User: The target is the ATP-dependent Clp protease adapter protein ClpS, from Pseudomonadota.

Target sequence: MAGRDSDTAIYKEDKTKAKEKSPSMYKILLLNDDFTPMEFVIEVLKIFFYMNQDEATRIMLKVHTEGVGVCGVYTSDIANTKVKQVVAFARKNQHPLRCVMEEN

Starting nanobody, numbered sequentially: ELQLVESGGGLVQAGGSLTVSCAASGRTFSIYKMGWSRQAPGKERELVAGISRRGSPYYADTVKGRFTISRDNAKNTLYLQMNSLKPEDTAMYYCAAARDLPDYTYTNYWGQGTQVTVSG

Co-folded model of the target and the binder:
Amino acid sequence: MAGRDSDTAIYKEDKTKAKEKSPSMYKILLLNDDFTPMEFVIEVLKIFFYMNQDEATRIMLKVHTEGVGVCGVYTSDIANTKVKQVVAFARKNQHPLRCVMEEN
Amino acid sequence: ELQLVESGGGLVQAGGSLTVSCAASGRTFSIYKMGWSRQAPGKERELVAGISRRGSPYYADTVKGRFTISRDNAKNTLYLQMNSLKPEDTAMYYCAAARDLPDYTYTNYWGQGTQVTVSG
């Protein structure tokens, strides 16, 4: 494509800027609710987001105090899979925990 | 220890209504979030409805619009009003009380259950 422009001396780079295309990244969020145990939120963060106890506790406290906590950033397919796994795990354990994704 | 005793279960025809109750004793009721779960034979226990300490309710999609959870902290009693009952609502209904502790562990208590049977 490039390299065959008849007027190439000056402005080749503009064409390559227009073609930037990287996959969108999505952050996964846990949302606060009045029912889901703090201990369960910690376990979700350890199991599905591979956090240690200290980091999981910190993020759980953000969810509790700020209403939302970021669990990680992933490509669309991976984020969607993790959101579905978290929600299914929560429902199996009788918790209404909400997990969503949004473009980073 | 918190003790929970359910009552009010029974046999009811499809389309009918029933209220189940849960009496709590042994500890201050008002510090617990409360809920109802149910278990049909051969199935896993599922959350039906919950209510926060301050009265905010939650409902599973399968019962939303038909069931109403409420609590009376003065009487230490939790209620589930069930309307438009279906045969698939047939189950043992369990009362639960729970709270998070300062170390972020979770304490919960379950009652013995009350049977609700909906005949078609």
């Amino acid at each position: 494509m490039a390299g065959r422009d008849s007027d190439t001396a000056i402005y080749k780079e503009d064409k390559t800027k227009a073609k930037e295309k990287s996959p969108s990244m999505y952050k996964i969020l846990l949302l606060n609710d009045d029912f889901t145990p703090m201990e369960f939120v910690i376990e979700v963060l350890k199991i599905f987001f591979y956090m240690n106890q200290d980091e999981a506790t910190r993020i759980m406290l953000k969810v509790h105090t700020e209403g939302v906590g970021v669990c990680g950033v992933y490509t669309s397919d991976i984020a969607n899979t993790k959101v579905k796994q978290v929600v299914a795990f929560a429902r199996k354990n009788q918790h209404p925990l909400r997990c969503v994704m949004e473009e980073n | 220890e918190l003790q929970l005793v359910e009552s009010g279960g029974g046999l009811v025809q499809a389309g009918g209504s029933l209220t189940v109750s849960c009496a709590a004793s042994g500890r201050t009721f008002s510090i617990y979030k409360m809920g109802w779960s149910r278990q049909a034979p051969g199935k896993e226990r599922e959350l039906v409805a919950g209510i926060s300490r301050r009265g905010s309710p939650y409902y599973a999609d399968t019962v939303k619009g038909r069931f109403t959870i409420s609590r009376d902290n003065a009487k230490n009693t939790l209620y589930l009003q069930m309307n438009s009952l279906k045969p698939e609502d047939t189950a043992m209904y369990y009362c639960a009380a729970a709270r998070d502790l300062p170390d972020y562990t979770y304490t919960n208590y379950w009652g013995q259950g009350t049977q609700v049977t909906v005949s078609g």

Model: All structures and binding outcomes here are computed predictions, and none is measured in an experiment.

User: What does Y58→F do in the binder's CDR2?

Model: Y58 rests against target F35 and P96. Predicted affinity is about the same after the change. Phenylalanine keeps both contacts, which suggests that the ring matters more than the hydroxyl, although binder Y106 loses touch with target E39. The starting design remains the parent, the best so far and the base for further changes.

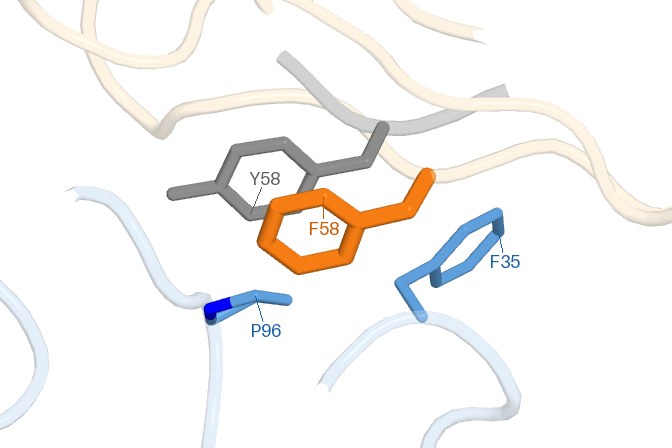
Y58→F beside target F35 and P96, with the old side chain gray, the new one orange and target residues blue. In every panel, a dashed line is a polar contact in that particular model; the text follows the consensus of the predictions, so the two can differ.

User: What about Y104→W in CDR3?

Model: Y104 lies against the target's helical residues M38, T57, M60 and L61, and its backbone hydrogen-bonds to that of target E39. This candidate is a poorer predicted binder. It has no reliable pose, so the cause is uncertain, but the larger indole may fit badly among those residues.

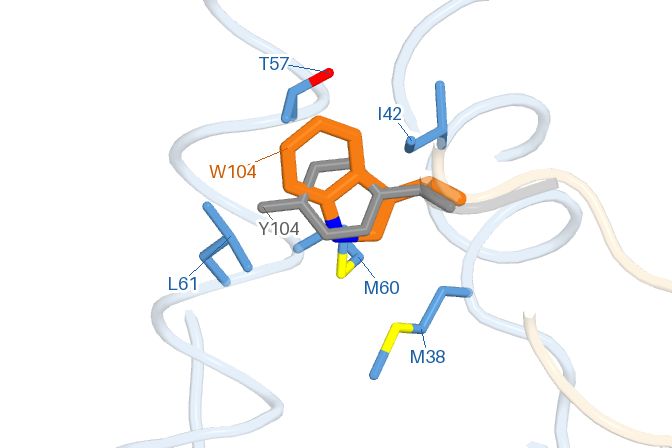
Y104→W with target M38, I42, T57, M60 and L61.

User: And P57→L together with D100→V?

Model: P57 in CDR2 only grazes target F35, while D100 in CDR3 touches target M38 and hydrogen-bonds to its backbone. Predicted binding is much weaker, and the binder cannot be placed with confidence. Valine's side chain cannot form that hydrogen bond, but replacing proline could also loosen CDR2.

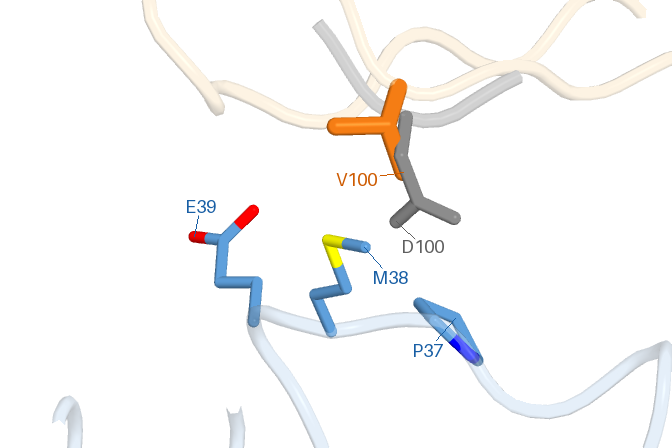
D100→V laid onto the parent's pose, with target P37, M38 and E39.

User: How does Y58→K with D100→E fare?

Model: The Y58 ring contacts target F35 and P96, and D100 bonds to the target backbone at M38. The pair is expected to reduce affinity greatly. No dependable pose emerges. Lysine gives up a flat packing surface and glutamate pushes the carboxylate farther out, and either might be responsible.

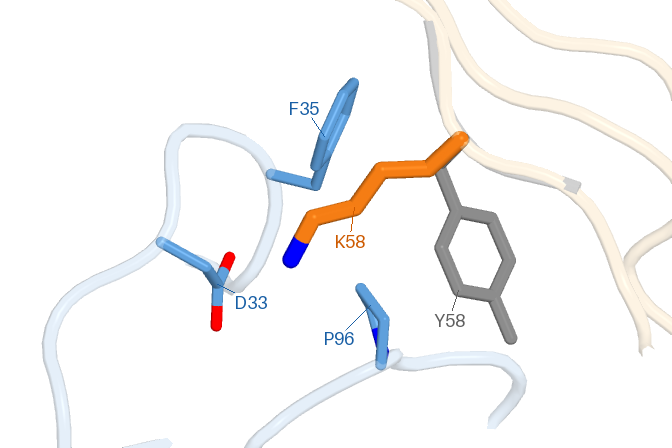
Y58→K laid onto the parent's pose, with target D33, F35 and P96.

User: What happens with K33→R and S52→N?

Model: K33 in CDR1 touches target F35 and hydrogen-bonds to its backbone, while S52 in CDR2 sits against target D34 and F35. The candidate is a better predicted binder and becomes the parent. R33 keeps lysine's contacts, and N52 touches only F35. Arginine's broad guanidinium may suit this loop, but the contacts do not explain the gain or show which change supplies it.

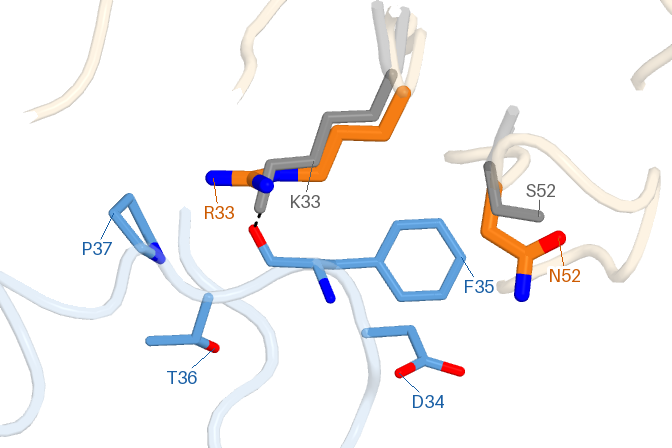
K33→R and S52→N with target D34, F35, T36 and P37.

User: Suppose R33→K and N52→S are combined with Y104→G.

Model: That reverts both residues beside target F35 and removes the ring lying against target M38, T57, M60 and L61. Predicted affinity is far lower, with no trustworthy pose. The reversions presumably surrender the earlier gain, while glycine likely leaves the hydrophobic patch uncovered and makes CDR3 more flexible.

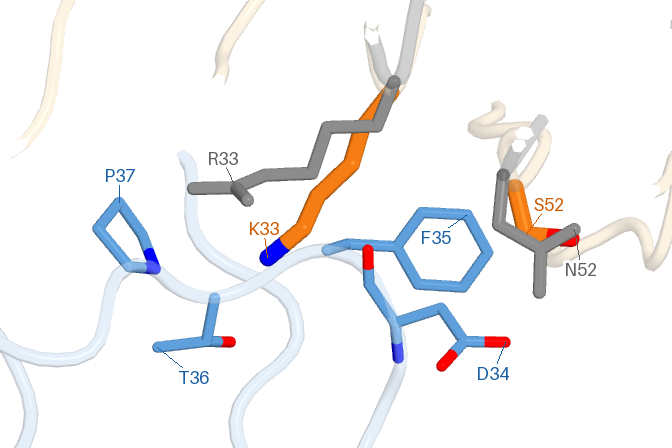
R33→K and N52→S with target D34, F35, T36 and P37.

User: What does R33→L do alone?

Model: R33 leans on target F35 and donates a hydrogen bond to its backbone. Leucine is expected to hurt badly. Its contacts cannot be assigned, but its side chain is shorter and has no donor, so this position probably needs a long polar group that reaches the loop's backbone.

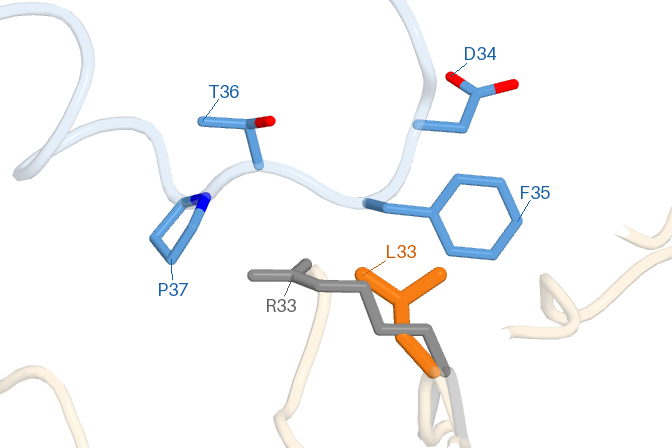
R33→L laid onto the parent's pose, with target D34, F35, T36 and P37.

User: And N52→I with D100→G?

Model: N52 touches target F35, and D100 bonds to the backbone of target M38. This is a much poorer predicted binder, without a settled pose. Branched isoleucine may crowd the target loop, and glycine has no side chain to make the hydrogen bond, but the effects cannot be separated.

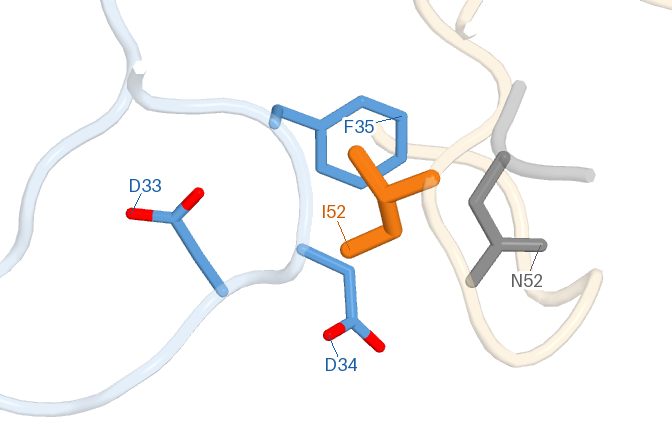
N52→I laid onto the parent's pose, with target D33, D34 and F35.

User: How about D100→Y and Y106→F, both in CDR3?

Model: D100 engages target M38, while Y106 lies against the flanking P37 and E39. Predicted binding is far weaker, and the geometry is unresolved. Tyrosine may be too bulky to approach the backbone as aspartate does, though losing the Y106 hydroxyl could also contribute.

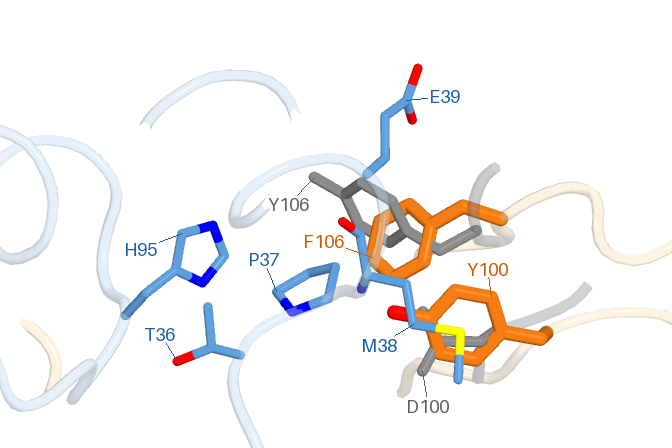
D100→Y and Y106→F laid onto the parent's pose, with target T36, P37, M38, E39 and H95.

User: What comes of R33→Y, D100→S and T105→I?

Model: R33 and D100 bond to the target backbone at F35 and M38, respectively, and T105 in CDR3 touches target E39. Together the changes are expected to reduce affinity sharply. There is no reliable pose to inspect. Tyrosine and serine can both form hydrogen bonds, but perhaps lack the geometry needed here.

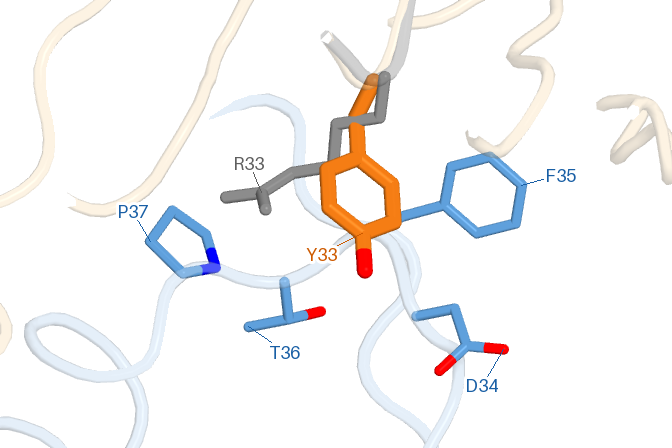
R33→Y laid onto the parent's pose, with target D34, F35, T36 and P37.

User: And R33→F, I51→M and P57→L?

Model: R33 bonds to the backbone of target F35, a residue that I51 and P57 in CDR2 only brush. Predicted affinity is much lower, with the binder's placement uncertain. Like leucine, phenylalanine at 33 lacks a side-chain donor, a plausible cause, although the CDR2 changes may add to the cost.

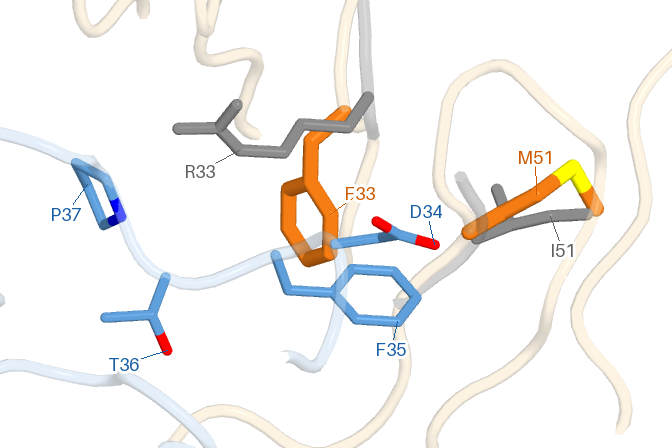
R33→F and I51→M laid onto the parent's pose, with target D34, F35, T36 and P37.

User: What is the effect of Y104→L?

Model: The tyrosine spans target M38, T57, M60 and L61, with a backbone hydrogen bond to E39. Leucine makes a poorer predicted binder. It touches only target I42 and M60, and the backbone bond is gone. Since tryptophan also fares worse, shape seems to matter here beyond hydrophobicity.

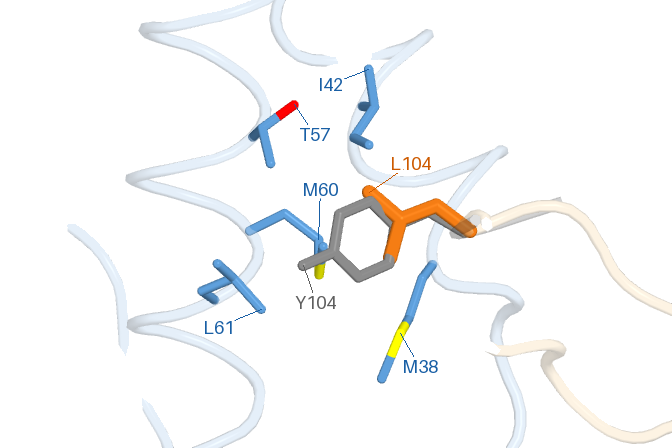
Y104→L with target M38, I42, T57, M60 and L61.

User: What about N52→G?

Model: N52 rests on target F35. With glycine, predicted binding is weaker. Position 52 no longer holds a steady contact, and binder R45 loses its backbone hydrogen bond to target Q94. New hydrogen bonds, from binder S37 to target Q94 and binder S56 to target D34, apparently fail to compensate.

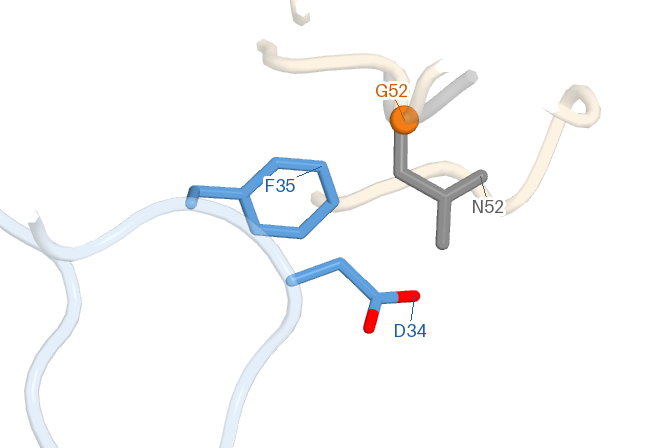
N52→G with target D34 and F35.

User: How do I51→L, N52→K and Y106→K fare together?

Model: I51 skims target F35, N52 sits against it, and Y106 covers target P37 and E39. The combination is expected to hurt greatly, and it yields no convincing pose. Lysine at 106 could in principle pair with target E39, but may sacrifice ring packing against the proline. No single change can be blamed.

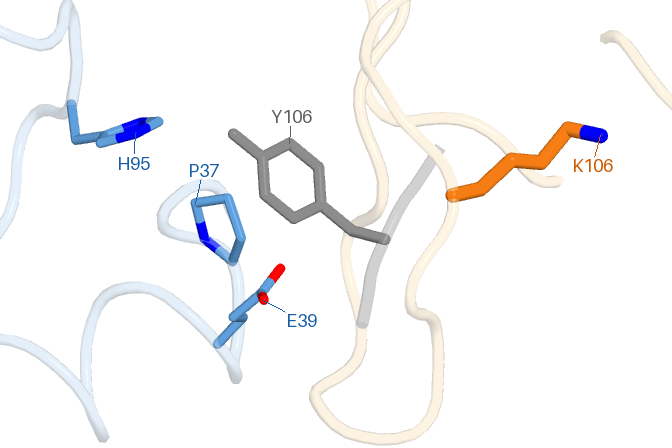
Y106→K laid onto the parent's pose, with target P37, E39 and H95.

User: And R54→K, Y58→F and D100→E?

Model: R54 in CDR2 forms a salt bridge with target D34, Y58 contacts target F35 and P96, and D100 bonds to target M38. Predicted affinity is far lower, and the new contacts are uncertain. Y58→F alone makes little difference in the starting design, so suspicion falls on the shorter lysine, the longer glutamate or both.

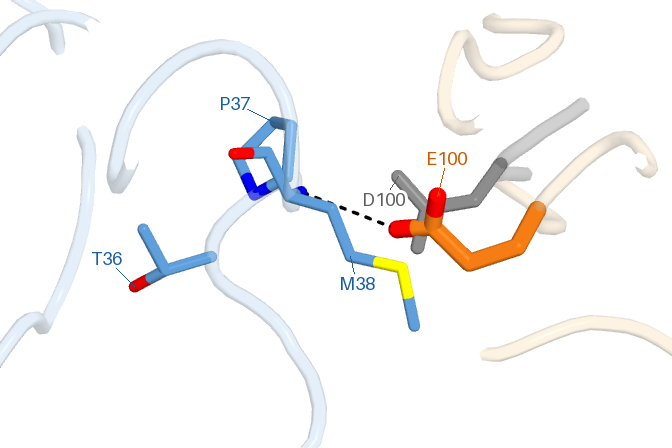
D100→E with target T36, P37 and M38.

User: What do A98→L, D100→Q and N108→R do in CDR3?

Model: A98 and N108 make no lasting target contact, while D100 touches target M38 and bonds to its backbone. Predicted binding is stronger, and this candidate becomes the parent. L98 reaches target P37, Q100 preserves the M38 contacts, and R108 hydrogen-bonds to target Q94, H95 and the N93 backbone. Binder R33 also gains packing and a backbone hydrogen bond at target D34.

The longer side chains at 98 and 108 plausibly extend the interface, though no change is isolated. Glutamine is about as long as glutamate, so length alone is unlikely to explain the D100→E candidates.

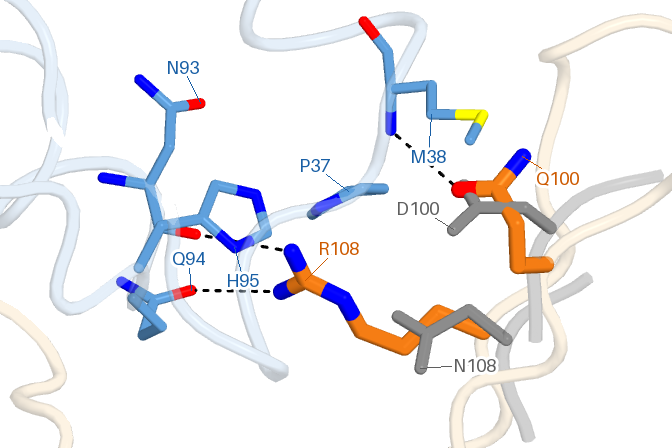
D100→Q and N108→R with target P37, M38, N93, Q94 and H95.

User: What about R33→K, L98→S and Y104→F?

Model: In this parent, R33 engages target D34 and F35, L98 touches target P37, and Y104 lies against target M38, I42, T57, M60 and L61. The candidate is a much poorer predicted binder. K33 holds D34 but loses F35, and S98 loses P37, whereas F104 retains tyrosine's contacts. That points toward positions 33 and 98, without ruling out a role for the missing hydroxyl.

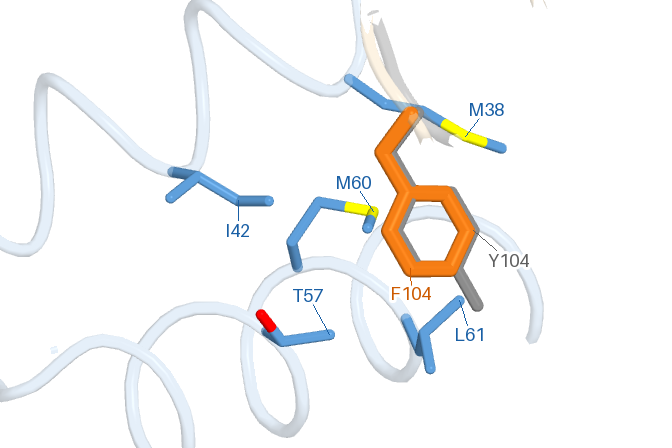
Y104→F with target M38, I42, T57, M60 and L61.

User: What does G50→L do in CDR2?

Model: G50 hardly reaches target F35. Leucine is expected to enhance affinity, and the change is kept. L50 nestles against target F35 and P96, probably filling space that glycine leaves empty. This appears to outweigh the packing lost between binder R33 and target F35, and between binder L47 and target H95.

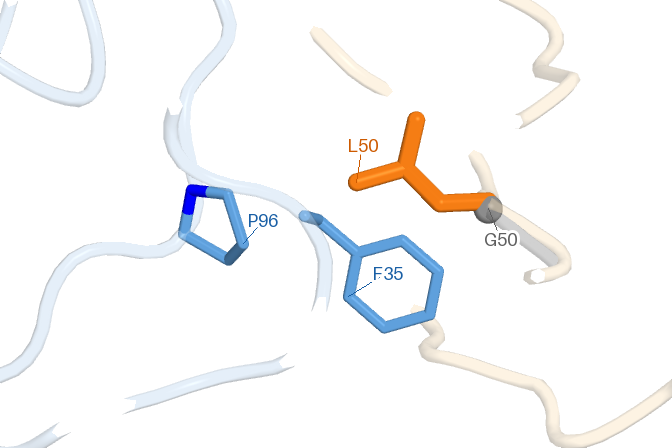
G50→L with target F35 and P96.

User: Which design ranks highest overall?

Model: The one carrying K33→R, G50→L, S52→N, A98→L, D100→Q and N108→R. It is a far better predicted binder than the start, and its interface is modelled with confidence.

Final sequence: ELQLVESGGGLVQAGGSLTVSCAASGRTFSIYRMGWSRQAPGKERELVALINRRGSPYYADTVKGRFTISRDNAKNTLYLQMNSLKPEDTAMYYCAALRQLPDYTYTRYWGQGTQVTVSG

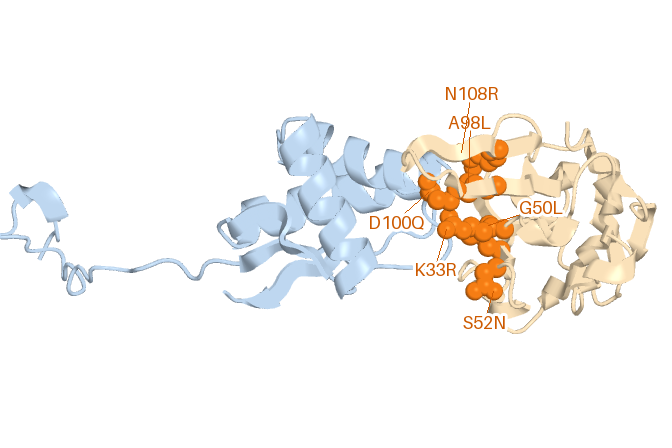
The whole final complex, with the target pale blue, the binder pale orange and side chains that differ from the start as orange spheres.

User: What does this target want from a binder?

Model: The predictions favor nonpolar cover for the target's loop residues F35, P96 and P37. Binder L50 and an aromatic ring at 58 cover the first two, helped by N52 at F35 and framework L47 at P96. Binder L98 and Y106 meet P37. On the target's helices, the patch of M38, T57, M60 and L61 favors tyrosine at binder position 104 over leucine or tryptophan.

They also favor polar side chains that reach the target's backbone: arginine at 33 for target D34, glutamine or aspartate at 100 for target M38, and arginine at 108 for target N93. Support for positions 98, 100, 106 and 108 comes only from contacts and combined changes, so it is less certain.

The predictions argue against a nonpolar residue at 33, glycine at 52, and shrinking or enlarging the ring system at 104. Valine, glycine, serine, tyrosine and glutamate at 100 also deserve caution, since each appears only in much poorer predicted binders, always alongside other changes.